Tuning an antibody Fv against a Lysobacter DUF6869 domain-containing protein

Target sequence, possibly one domain of the protein: MSASDPKRTWVKAMPDQQPPMAEIAGAYVAALRSGTNYSHARFDPIDCWLDDRWDDLWLLIQSVSDLPEEIDSLTLATVAAGPLESLLSKAPASYADQVLAAARRSPRLAKMLTGVWPSSIAPETWIRVVEFCRKVPHPIDGTYQY

Starting Fv, heavy and light chains: VH: QVQLQQSGADLVRPGASVKLSCTASGFDIRISAIHWVKQRPEQGLEWIGRILLLKSSIKYAPKFQDKATLTADTSSNTAYLQLSSLTSEDTAVYYCGRGNTIDSWGQGTTLTVSS VL: DIVMTQSQKLMSTSVGDRVSITCKASQIVEIYLAWYQQKPGQSPKPLIYLIFLRFTGVPDRFTGSGSGTDFTLTINNVQSDDLADYFCLQNYNGIITFGAGTKLELK

This is the structural model for those sequences.
């Protein structure tokens, strides 16, 4: 019953009109650049967090890293400190493996990862993240000095 | 190149307030935590608090909650420490530092509170 | 408050020696332990974070170790430039406290 909450399903997906995740990621980035909280009737990162929809949150993060346009450091830092940090701190530990593997293949995701804060991340996961980030050639300015 | 440039030495009377500044270059203060630390020879180093604009988060050490106010001005890339109701106990060197682990320190500002 | 205790206020050494400076936390701080160097009239300089990771530019003769509540900064092959105050910092739960420091001087 809770997994199929009609209100959340209705908000997340209007089946015949859901845009591709790339378009959702583009709109999300645009909202961040304008200094507004992202809110979209069909997809909301906060709902992914509240409802334990970690695959959807992870797909959003990857779709941001895959956008064709350039993304400024403040926007990357915002995604890092919000969705990516929430994923690393609250989702099952196997997501850290997926994040690190994807970051090895994506320079933008690697850069984004340098903006994550240790806050609620398990210590063993945090050490793995830091050791990866020490090797990132172009970290977000103003993060850890590796 | 990351640098934190602090305001110059200040001499103030008891009961006044003062606002110390820390201007960042080489990074955007919205992205990093900015910490403030008090140092006196006999008392060592004391953490005052930190401001992290990206997460809308300000934390204070309990000892400083009623003494210190942390603010920032993103247009000038500058963080501020305001100290109120100054007493001789506030005579110290004040440092700003950046990052979750403090990885860069400003040069320090000497504050002297004297009657 | 988590109290950080450095039991030795002053240590005398000779160039070429190995020195160990200790820091004890009043409660478990997990991995959130760092070491700093400070010379008179200067701001602190970072050495070690997360117990054992060196900040960029720190020579490998500086090493950190320990766990839980007991931490050690080891300086191998002490140089005259290493004569300074050394202090630990903990950042567990987002509240920072410092050790009182250990001054390292020549015999």

The heavy chain starts out covering a helical patch at target L74, A77, T78, A81 and E85, plus loops around W117 and I140 to Q145. The light chain meets target P123, W126, I127, V130, R134 and Y146. Antibody residues are labelled heavy or light, and numbering is sequential along each chain rather than by an antibody scheme. Every structure and binding effect here is predicted, not measured.

1. Heavy F27→A with light L50→F is predicted to make a far looser binder than the starting Fv. Originally, heavy F27 rests on target G142, and light L50 fits against target W126 and V130. The mutant cannot be placed reliably. Alanine may leave a gap, or phenylalanine may crowd the helix, but the two effects cannot be separated. The starting Fv remains the current lead.

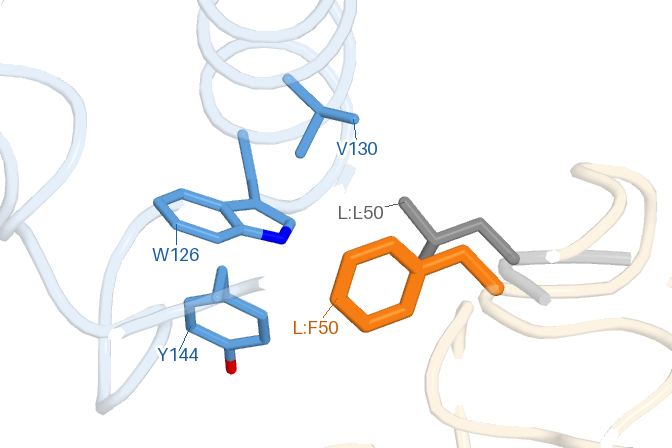
Light L50→F beside target W126, V130 and Y144, with the old side chain gray, the new one orange and target residues blue. Throughout, dashed lines are the polar contacts of just the one model drawn; only those that persist from model to model count as bonds in the text.

2. The modelled affinity of the heavy F27→L, heavy L52→R mutant comes out ahead of the current lead. Heavy L27 only grazes target G142, while heavy R52 lies against target W117 as leucine did. Heavy S32 gains packing with target G142, and heavy K55 gains a hydrogen bond to the backbone of target A81. Arginine may suit an aromatic ring with acidic target E85 nearby, though either mutation could be responsible. Both carry forward.

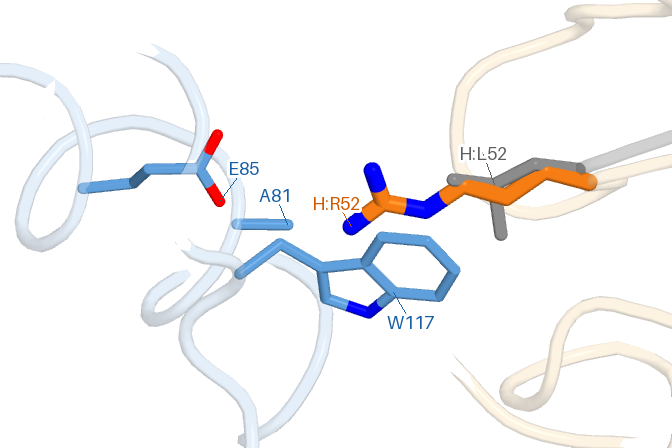
Heavy L52→R with target A81, E85 and W117.

3. The heavy R30→N mutant is expected to bind far less avidly than the current lead. In CDR-H1, arginine leans on target L74, whereas asparagine finds no lasting contact and the Fv docks differently. Arginine's long carbon stem plausibly supplies packing that a short amide cannot. Heavy R30 stays.

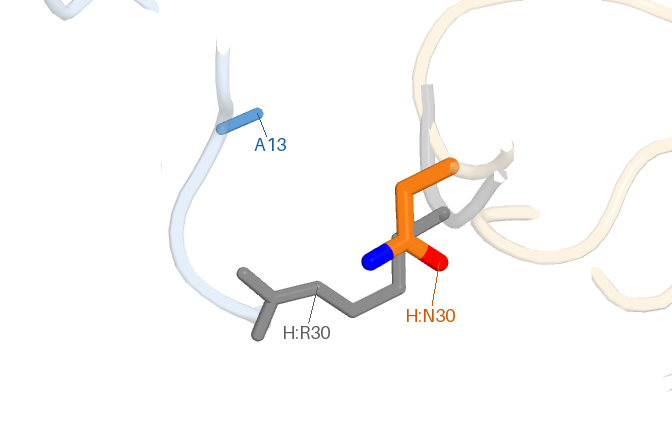
Heavy R30→N near target A13, with the old binder overlaid on the new pose.

4. With light Y32→G, predicted binding appears greatly diminished relative to the current lead. This CDR-L1 tyrosine sits against target P118, and with glycine no dependable complex emerges. Aromatic rings pair well with proline, so the mutation may remove a useful surface while also loosening the loop. The tyrosine stays.

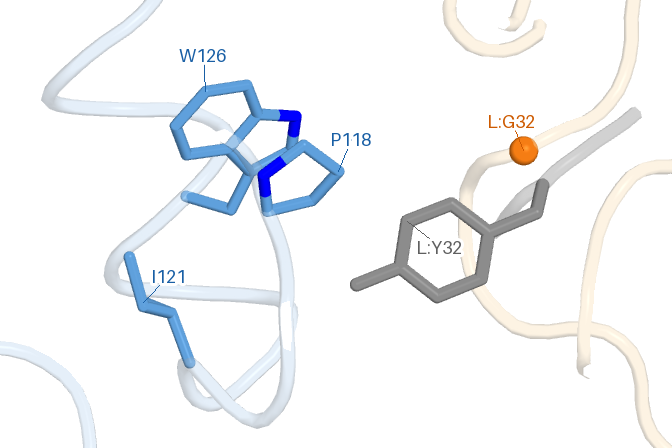
Light Y32→G overlaid on the earlier pose, with target P118, I121 and W126.

5. Heavy N100→V makes the Fv a tighter binder than the current lead in the prediction. In CDR-H3, valine keeps asparagine's contacts with target W117 and P118 and adds Y144. Heavy T101 and light Y49 also reach target Y144, and light L53 meets target R134, although heavy K55 loses its packing with target A81 and its salt bridge to E85. A nonpolar side chain probably suits this ring-lined patch better than an amide. The mutation is kept.

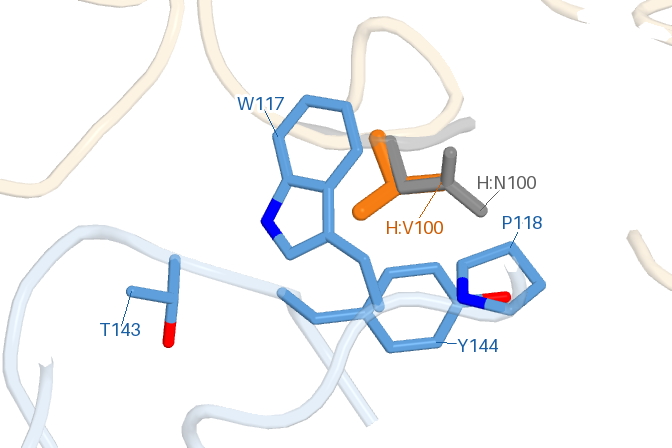
Heavy N100→V among target W117, P118, T143 and Y144.

6. The computed affinity of the heavy R30→L, light R54→Y mutant falls far behind the current lead. Beforehand, heavy R30 touches target L74, and the backbone of light R54 hydrogen-bonds to target R134. The mutant has no trustworthy placement. Leucine, like asparagine, may lack arginine's reach or charge, but the tyrosine could also be responsible. Neither is kept.

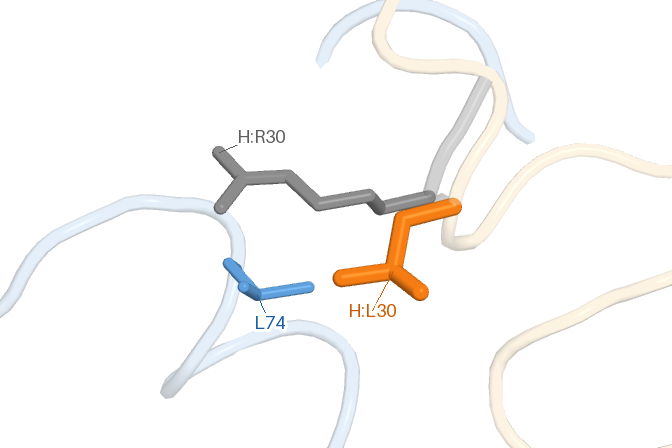
Heavy R30→L overlaid on the earlier pose, beside target L74.

7. The heavy S32→G, heavy K55→L mutant is predicted to bind less avidly than the current lead. Glycine only brushes target G142, where serine fits closely. Leucine replaces lysine's hydrogen bond to the backbone of target A81 with nonpolar contact, and heavy D103 loses its bond to the backbone of target Q145. The lost hydrogen bonds may outweigh the new packing. Both mutations are dropped.

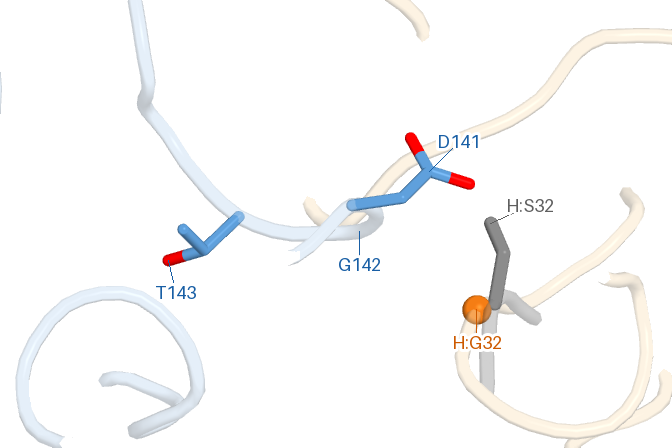
Heavy S32→G with target D141, G142 and T143.

8. In the presence of heavy R30→N and light Y49→W, modelled binding drops far below that of the current lead. In the lead, heavy R30 contacts target L74, while framework residue light Y49 lies against target V130 and Y144 and hydrogen-bonds to R134. No reliable arrangement is found for the mutant. Tryptophan is bulkier and lacks the hydroxyl, but heavy R30→N is already very damaging alone, so tryptophan's effect is unknown. The lead stands.

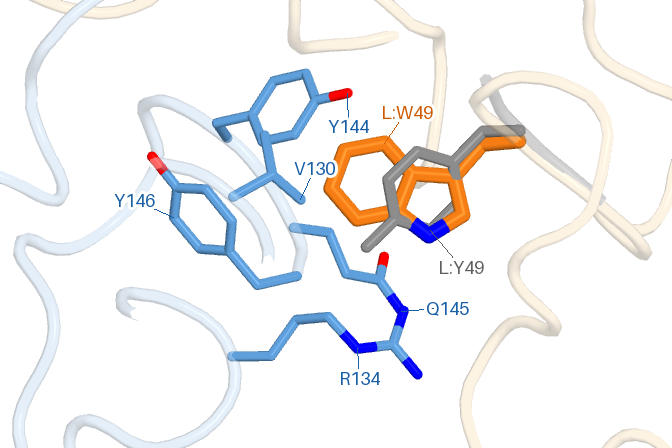
Light Y49→W overlaid on the earlier pose, with target V130, R134 and Y144 to Y146.

9. Heavy S32→R with heavy D103→S is expected to give a much looser binder than the current lead. Arginine trades serine's contact with target G142 for salt bridges to target D51 and D52, while heavy S103 loses aspartate's hold on target Q145. The Fv shifts, separating heavy V100 and T101 from target Y144, and light Y32 from target P118. The new charge pairs apparently cannot repay these losses, and neither mutation is kept.

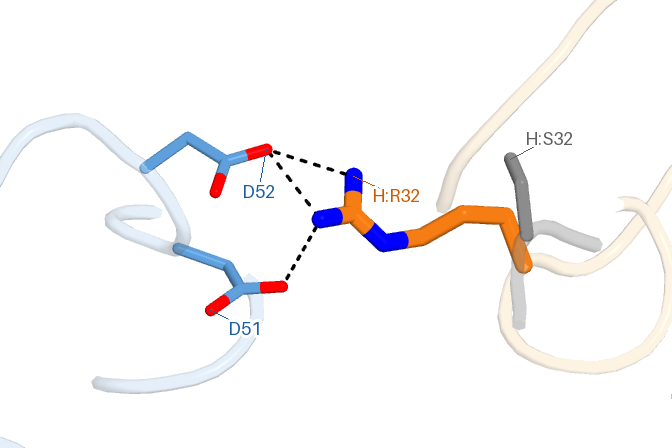
Heavy S32→R with target D51 and D52, the old binder overlaid on the new pose.

10. For heavy L27→H with heavy R50→K, predicted affinity comes out behind the current lead. Neither leucine nor histidine at heavy 27 holds a steady target contact, and both arginine and lysine at heavy 50 merely skim target W117. The contacts do not explain the decline. The lead is unchanged.

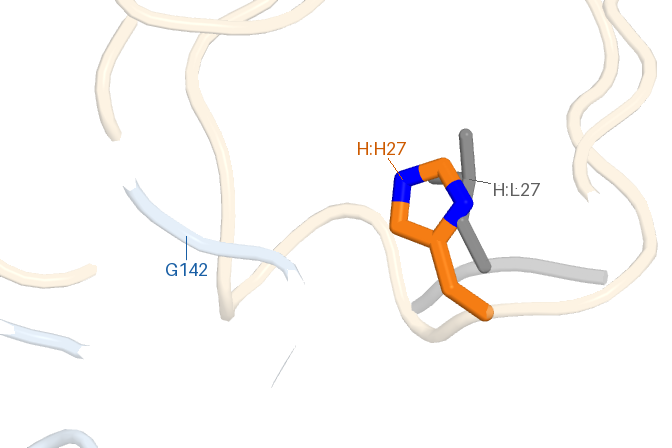
Heavy L27→H near target G142.

11. The heavy I31→N, light L50→R mutant is computed to bind far less avidly than the current lead. Heavy I31 nestles among target S73, L74, A77 and I140, and light L50 covers target W126 and V130. The mutant yields no convincing complex. Both mutations put polar groups on largely hydrophobic surfaces, where shedding water is probably costly, though their shares are unknown. Both are discarded.

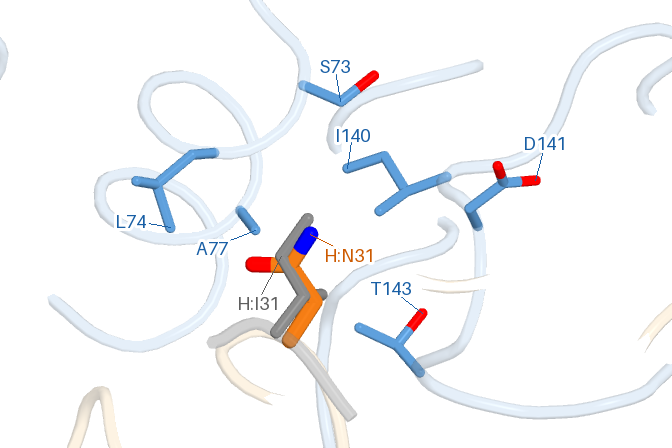
Heavy I31→N overlaid on the earlier pose, with target S73, L74, A77 and I140.

12. With heavy S57→D and light R54→Q, predicted binding appears enhanced over the current lead. Heavy 57 has no stable target contact before or after, and light Q54 keeps the same backbone hydrogen bond to target R134. Elsewhere, heavy I31 and S32 engage target D141, and heavy R50 settles onto target W117. Heavy V100 and T101 release target Y144, and heavy D103 loses its bond to target Q145. The benefit seems indirect and cannot be assigned to either mutation. Both carry forward.

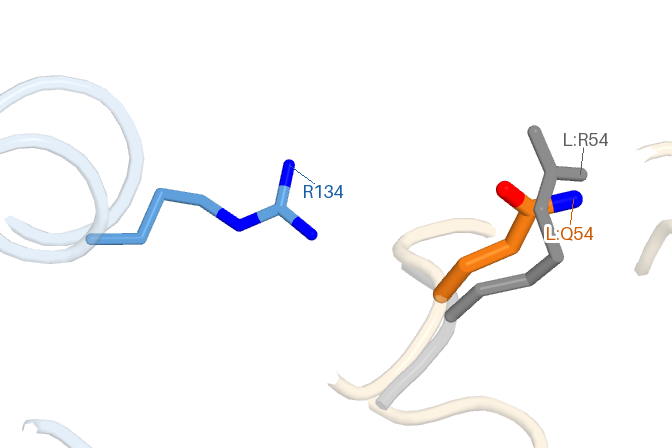
Light R54→Q beside target R134.

13. Heavy I102→V with light F55→W gives a looser modelled binder than the current lead. Neither side chain at heavy 102 steadily touches the target, while the larger ring at light 55 moves from target Y146 to Q145. Contacts with target Y144 and the Q145 backbone return, but heavy D28, I31 and S32 all lose target D141. That trade may explain the decline, and the lead stands.

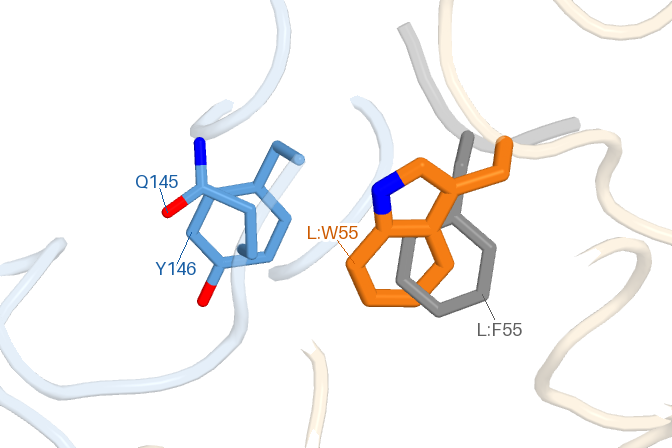
Light F55→W with target Q145 and Y146.

14. The expected affinity of the heavy G99→F, light Y32→K mutant trails the current lead by a wide margin. Heavy G99 grazes target W117, but phenylalanine finds no steady partner. Lysine swaps tyrosine's faint contacts with target P118, I121 and W126 for hydrogen bonds to S119 and Y146. Despite added packing at target Y144 and P123, heavy V100 leaves target W117 and P118, and heavy R98 loses its bond to target D141. These losses may dominate. Neither mutation is kept.

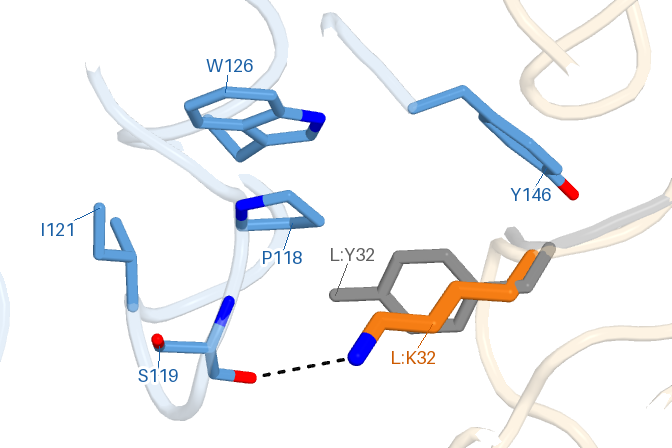
Light Y32→K with target P118, S119, I121, W126 and Y146.

The best design carries heavy F27→L, L52→R, S57→D and N100→V, plus light R54→Q. It is predicted to bind far better than the starting Fv, with a confidently modelled interface.

Final sequence: VH: QVQLQQSGADLVRPGASVKLSCTASGLDIRISAIHWVKQRPEQGLEWIGRIRLLKSDIKYAPKFQDKATLTADTSSNTAYLQLSSLTSEDTAVYYCGRGVTIDSWGQGTTLTVSS VL: DIVMTQSQKLMSTSVGDRVSITCKASQIVEIYLAWYQQKPGQSPKPLIYLIFLQFTGVPDRFTGSGSGTDFTLTINNVQSDDLADYFCLQNYNGIITFGAGTKLELK

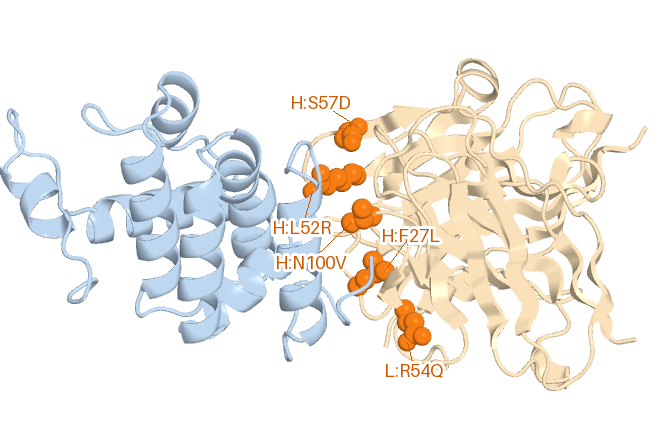
The whole final complex, with the target pale blue, the Fv pale orange and side chains that differ from the start as orange spheres.

The predictions favor nonpolar contact across three patches, edged by hydrogen bonds. At target W117 and P118, they favor valine over asparagine at heavy 100 and tyrosine at light 32, with heavy R50 and R52 alongside. Around target L74, they favor a long arginine at heavy 30 and hydrophobic heavy I31. Along target W126 to R134, they favor aliphatic light L50 and aromatic, hydrogen-bonding light Y49. At the target's tail, small polar heavy S32 bonds to target D141, and light F55 meets target Y146.

Only heavy 30, heavy 100 and light 32 are tested by single mutations, so the other preferences are less certain. The predictions argue against shortening heavy R30, removing the ring at light 32, placing polar groups on the hydrophobic patches, or gaining salt bridges at the cost of established packing.